# An antibody Fv against archease, residue by residue

The starting design was an antibody Fv that sat across several strands and an adjoining helix of bacterial protein archease.

Target: MSEHTGYEILEHTADKGVRAWGRTLEELFENASRGMYRLVVDPAGKQADVILPVQVEVPDPLDRSDLLVKWLRELIYLTDVQKVVFIDFTVHRVTETTVEGEARGVTVQDNSMLDGAPVKAVTYHGLRLEQTPKGWEAEFYVYV

Starting design: VH: EVQLVESGGGLVQPGGSLRLSCAASGFTFSSYFMVWVRQAPGKGLEWVAFISASGSLTYYADTMKGRFTISRDNSKNTLYLQMNSLRAEDTAVYYCTRYDIHNFDGSVWGQGTLVTVSS VL: DIQMTQSPSSLSASVGDRVTITCSASSSINFVYWYQQKPGKSPKPWIYRTDNLQSGVPSRFSGSGSGTDFTLTISSLQPEDFATYYCQHINQFPRTFGQGTKVEIK

Modelled complex:
């Protein structure tokens, strides 16, 4: 990860935190997604066998951080219902009300295929998303 | 209430071009991914193309790649399929469909439009 | 590309019979999707994510399977079940269909 785009895991006793940054909102959303799923699976050496287009729409969002939470929650939902753990992400467009992209992952037949615990929820507590001189940065917390 | 209506089919000579339209109503068209599927007479279903809600992402079956272009106009609630360099094997009923992974009852198919490619 | 192969291509059965249609994928998929199509009509979504019936689908229909092998079963065939049934995957693009299984009532 470069100083212009990347993520890092924030260690806490009870909750896992992720800090992500990017030159664009699209890169930020991609890196936030990568950070969240790094808690579940190590992507190294894995090849995706599922490609899912992903879209969320929030008609009246409070701000861009609401959009980020809804996007991350949609990924968690798809993992649960489609039995796919994502290892790669492309975010094509972030508008005031929508996010559109695709997620690539591996089929999960049972939990023994995971390297970590599944993410149960993304919370609004401690959530921030801010424009910076170099682009965009976010911080969010999840329950595992 | 949710409706998809295809049009623009007809008879065309090999090598010709045709543009299909799919008019959508009864739902927020701009919020949904859209797909074209075709069915040759007496044959099975064949997936043709996909377009994302904004139109920024498309996929094609290999046999149509380079000849067919899927597009949409969200201000007109209309999906399009531009077909060029048509061949006899492109003769089929063409359906537009809406796939909704969240709502089990949300996947909808139109009635289809027939394209006949013949000398 | 993932190929979907259905068996049989057609069958003839009596009202009340148990009917099983198979769908085999050329590589592992997580779910199969089934469609019913009657002559002259567009296809209808029928079973999603392998074993979930769409709204309005009679309980005599069921789906099962995993990996590469999937089935659609009609426990007691009725006259209105005369149709062609297709399977599909959505793991990758293209999202290919099986070639179809035509069910005829004797």

Binder residues carry H: or L: for the heavy or light chain, and target residues have no prefix. Numbering is sequential along each chain.

On the strands, H:F33, H:F50 and L:F93 gathered around P53, while CDR-H2 hydrogen-bonded to E100 and E102, and CDR-L3 to the backbone of I51. CDR-H3 and the light chain shared the helix from E74 to Q82.

Each mutant was built on the best design so far, called the baseline. All structures and outcomes here were computed, with no assay behind them.

## Around P53 and the helix

The predicted effect of H:I101L with L:I90P was that binding got weaker. Isoleucine 101 had rested against L78 and Q82; leucine kept L78, reached L52 and P53, and made a backbone hydrogen bond to Q82. Position 90 stayed peripheral, but the bonds from L:Y33 to Q82 and L:R95 to I51 disappeared. Either mutation could have unsettled the light chain.

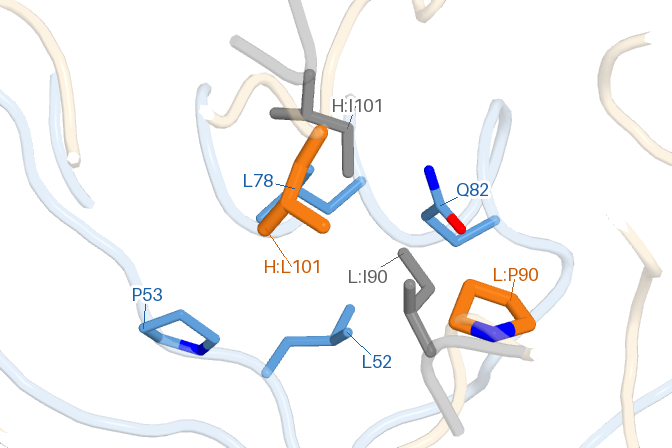
H:I101L and L:I90P, with old side chains gray, new ones orange, and target residues L52, P53, L78 and Q82 blue. Each close-up shows one of several predicted models, with close polar atoms joined by dashes; a bond that most other predictions lack is treated as absent in the text.

With H:A53P, H:I101F and L:R95I included, the binder was expected to fall far short of the baseline. Proline, which has no backbone NH, met Q55 but lost the bond to E100. Phenylalanine left the helix for P53, and L:I95 gave up arginine's bond to I51. The damage may have been spread over several sites.

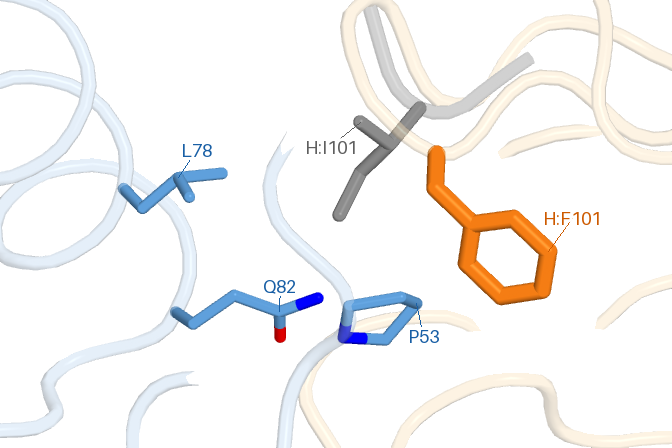
H:I101F with P53, L78 and Q82.

## The strand-facing loops

What happened to predicted binding with H:S54G and H:L57M was that it went up, and both were carried forward. Glycine gave up serine's side-chain bond to E100 but kept the backbone one, and H:S56 added its own. Methionine retained leucine's contact with H92 and reached G101, perhaps because an unbranched chain lay more easily along the strands.

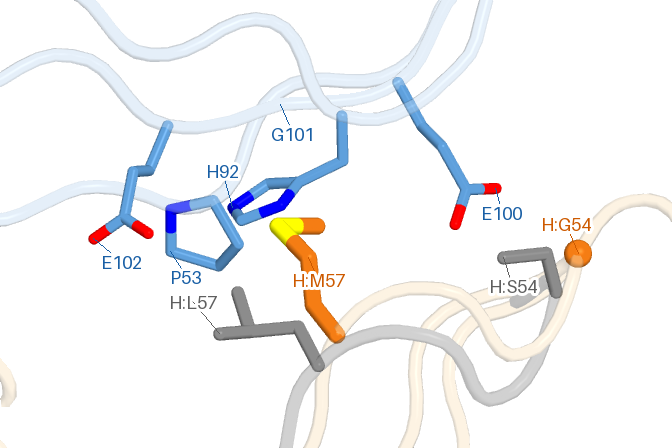
H:S54G and H:L57M with P53, H92, E100, G101 and E102.

In silico, the affinity of the L:I90T and L:Q92R mutant was on par with the baseline, so neither mutation was kept. Threonine, like isoleucine, only grazed the target. Arginine traded a faint touch on D49 for packing against I51, and H:F104 met Q82, without evident benefit.

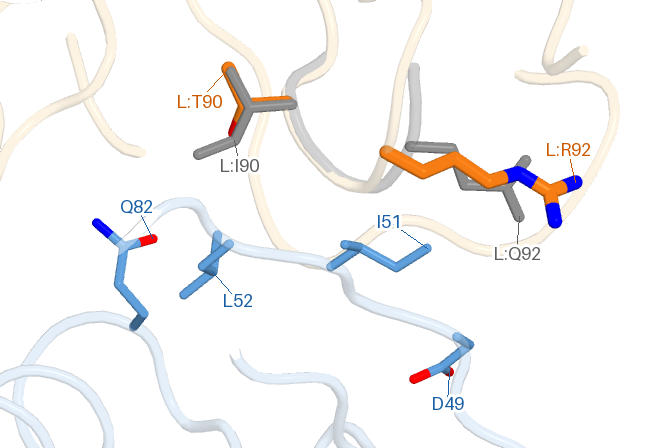
L:I90T and L:Q92R near D49, I51, L52 and Q82.

For the H:Y32S mutant, predicted affinity rose, and serine joined the baseline. Neither residue touched the target consistently, so the contacts did not explain the gain. Removing a bulky ring may have helped CDR-H1 settle.

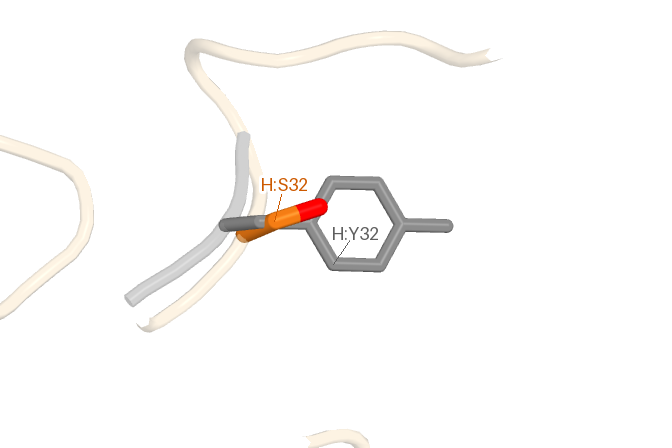
H:Y32S, with no target residue close enough to draw.

The modelled effect of H:F50Y was that binding got much weaker. Both rings lay against P53, and H:S31 even gained a backbone bond to Q55, leaving no obvious cause. Tyrosine adds only a hydroxyl, which may have been crowded or buried without a partner.

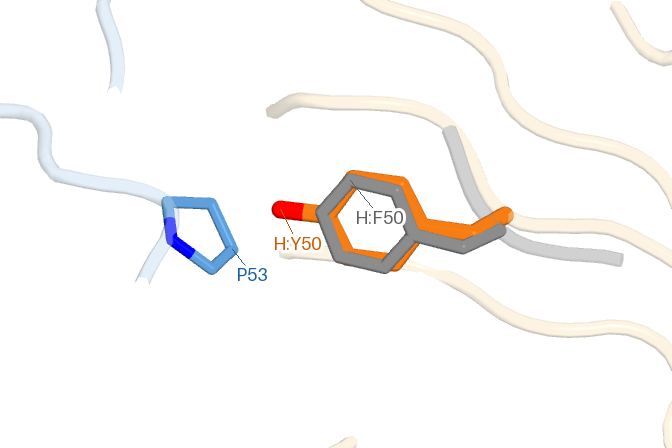
H:F50Y beside P53.

As long as it carried H:S31L, H:F33S and L:F31L, the binder was predicted to underperform the baseline. H:L31 exchanged serine's bond to E57 for packing there and a backbone bond to Q55. H:S33 lost nearly all the ring's coverage of P53, V54 and Q55, while L:L31 kept Q82 but released V81 and K83. Lost aromatic surface was a plausible cause, though no mutation was tested alone.

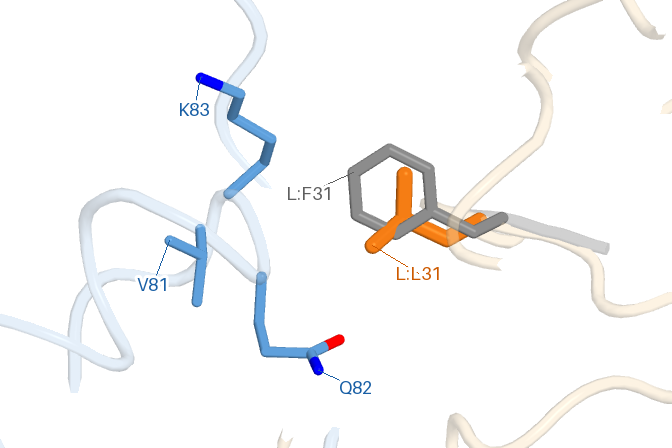
L:F31L with V81, Q82 and K83.

With H:G54L, H:I101V and L:F31Y, computed binding stayed put, as did the baseline. Leucine kept the backbone bond to E100 and added packing against R93, T98 and E100. The shorter valine loosened its hold on the helix, and tyrosine bonded to the backbone of V81 while leaving K83. Gains and losses may have cancelled.

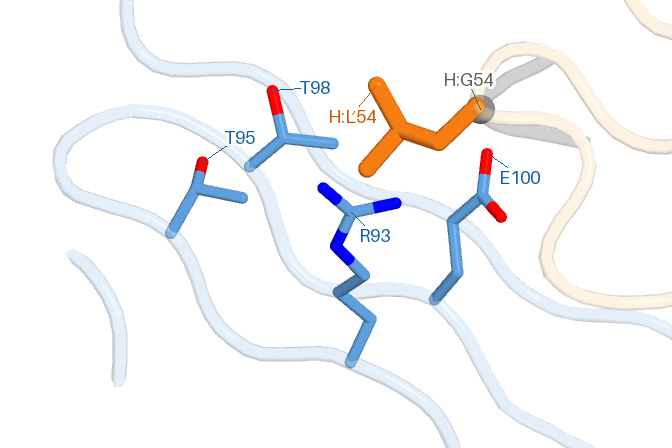
H:G54L among R93, T95, T98 and E100.

The modelled affinity of the H:S31H and H:M57Q mutant declined sharply. Serine had bonded to E57, and methionine in this baseline had covered P53, H92, G101 and E102. Polar glutamine might suit that patch poorly, but the mutant could not be placed reliably on the target, so any structural explanation was a guess.

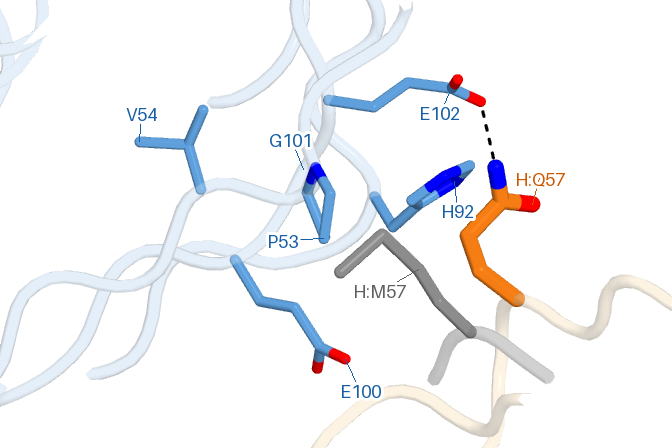
H:M57Q with P53, H92, G101, E102 and their neighbours.

For the H:G54S reversion, predicted affinity stayed level, and glycine remained. Serine restored its side-chain bond to E100 alongside the backbone bond, to no clear advantage. This suggested that H:L57M had supplied most of the earlier paired gain.

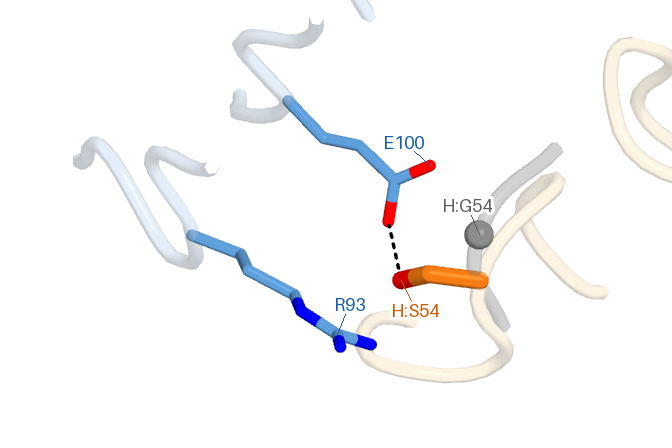
H:G54S beside R93 and E100.

## Q82 and the neighbouring strands

The expected effect of H:A53T with L:R49H was weaker binding. Threonine kept alanine's contact with Q55 and bonded to E100, while histidine swapped arginine's packing against V81 for a bond to Q82. New hydrogen bonds must repay the cost of displacing water, and these may not have done so.

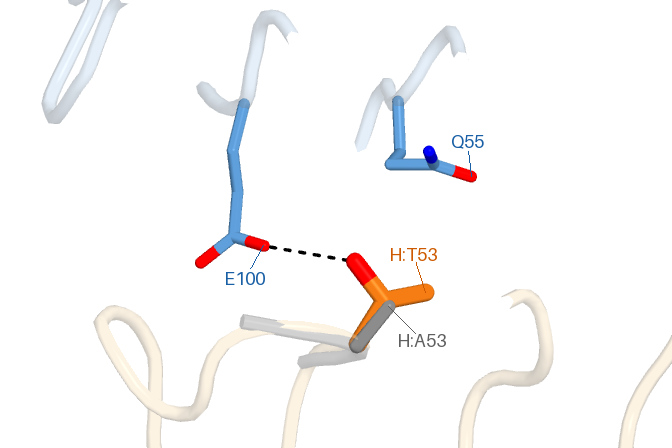
H:A53T with Q55 and E100.

With L:Y33S in place, the binder was predicted to trail the baseline. Tyrosine had only brushed Q82 by this stage, and serine made no lasting contact. Yet H:I101 lost L78 and Q82, and L:F31 lost K83, suggesting that the ring had braced its neighbours against the target.

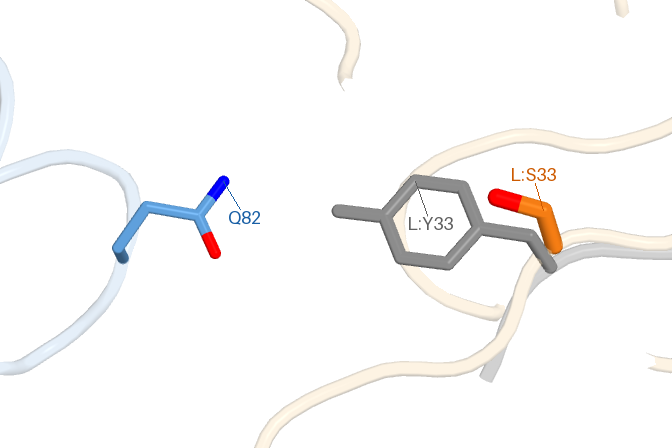
L:Y33S near Q82.

What happened to modelled binding with L:I90R, L:Q92D and L:F93L was that it dropped steeply. Arginine scarcely reached the target, aspartate lost glutamine's bond to the D49 backbone, and leucine only skimmed P53. H:I101 also came off the helix, although H:F104 gained contacts there. A poorly accommodated arginine, or repulsion between aspartate and D49, could have contributed.

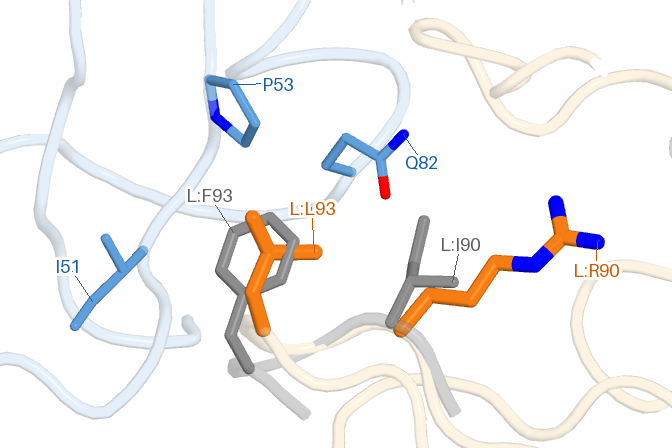
L:F93L and L:I90R with I51, P53 and Q82.

In silico, the mutant combining L:F31I, L:F93Y and L:R95N matched the baseline's affinity and was set aside. Isoleucine held Q82 and K83 but not V81. Tyrosine shifted from P53 to I51 as H:Y99 took up contact with P53, possibly compensating. Asparagine lost what had become only glancing arginine contacts.

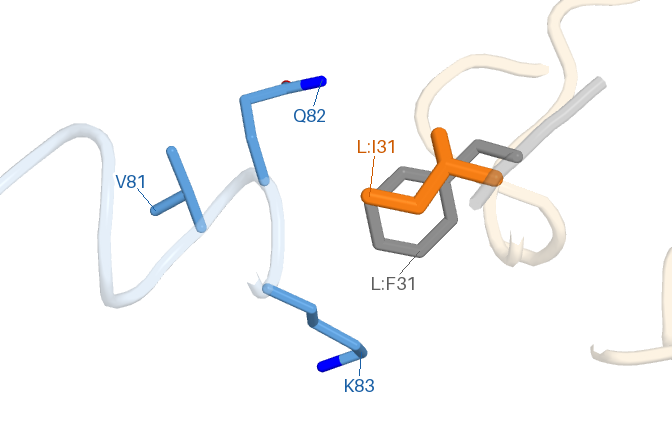
L:F31I with V81, Q82 and K83.

## The acidic strand residues

For the H:Y59V mutant, computed affinity fell. Valine could not replace tyrosine's hydrogen bond to E102, and H:M57 slipped away from H92 and G101. The tyrosine probably served as both a polar contact and a support for methionine.

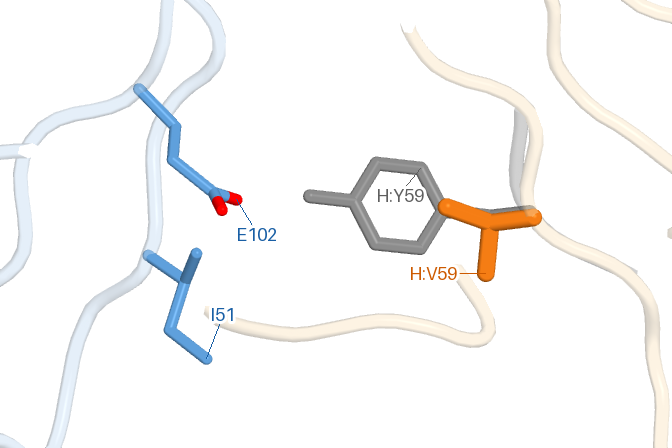
H:Y59V with I51 and E102.

The predicted effect of H:A53G, L:Q54A and L:N91Q was that binding got stronger, and all were kept. Where alanine had leaned on Q55, glycine made backbone bonds to Q55 and E100, perhaps by letting the loop sit closer. L:Q91 preserved the backbone pairing with I51 and, being longer, also lay against D49 and bonded to its backbone. Light-chain position 54 had no stable contact before or after. The credit could not be divided among these mutations.

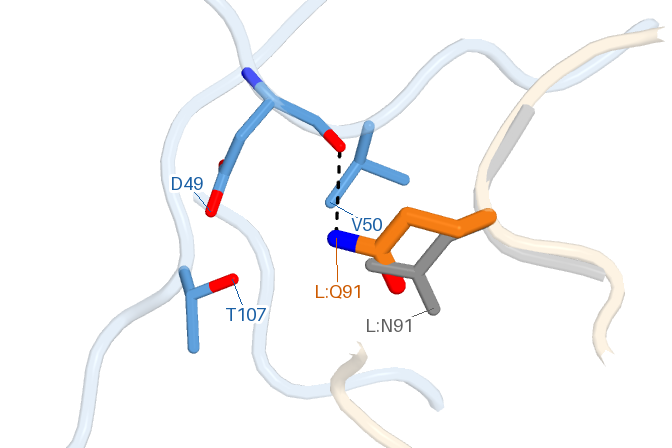
L:N91Q with D49, V50 and T107.

## The whole interface

The best design carried H:Y32S, H:A53G, H:S54G, H:L57M, L:Q54A and L:N91Q. Its interface was confidently modelled, and its predicted binding was far better than at the start.

Final design: VH: EVQLVESGGGLVQPGGSLRLSCAASGFTFSSSFMVWVRQAPGKGLEWVAFISGGGSMTYYADTMKGRFTISRDNSKNTLYLQMNSLRAEDTAVYYCTRYDIHNFDGSVWGQGTLVTVSS VL: DIQMTQSPSSLSASVGDRVTITCSASSSINFVYWYQQKPGKSPKPWIYRTDNLASGVPSRFSGSGSGTDFTLTISSLQPEDFATYYCQHIQQFPRTFGQGTKVEIK

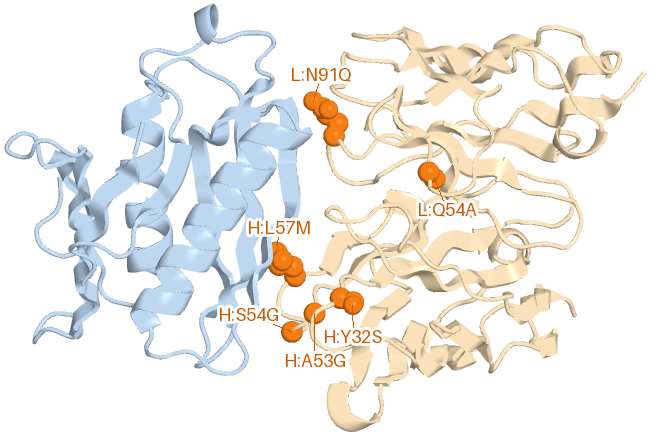
The final complex, with the target pale blue, the binder pale orange and side chains that differ from the start as orange spheres.

On the strands, the predictions favored aromatic rings around P53, with phenylalanine at H:33, H:50 and L:93. Tyrosine was tolerated at L:93 in one combination but was very costly at H:50. Near E100 and E102, they favored backbone hydrogen bonds from CDR-H2, flexible hydrophobic methionine at H:57 and tyrosine at H:59. Glycine at H:53 belonged to an improving combination, whereas proline and threonine appeared in losing ones. H:54 was more permissive, and serine beat tyrosine at H:32 without a steady contact.

At the helix, the favored arrangement was H:I101 against L78 and Q82, apparently supported by L:Y33, with H:H102 bonding to E74 and a hydrophobic side chain at L:31. Nearby, L:Q91 linked D49 and I51.

The predictions argued against shrinking the supporting tyrosines L:Y33 and H:Y59. Less certainly, since these came with other mutations, they disfavored leucine or phenylalanine at H:101 and proline or arginine at L:90. An added hydrogen bond was not reliably a gain, so preserving the existing packing was the safer starting point.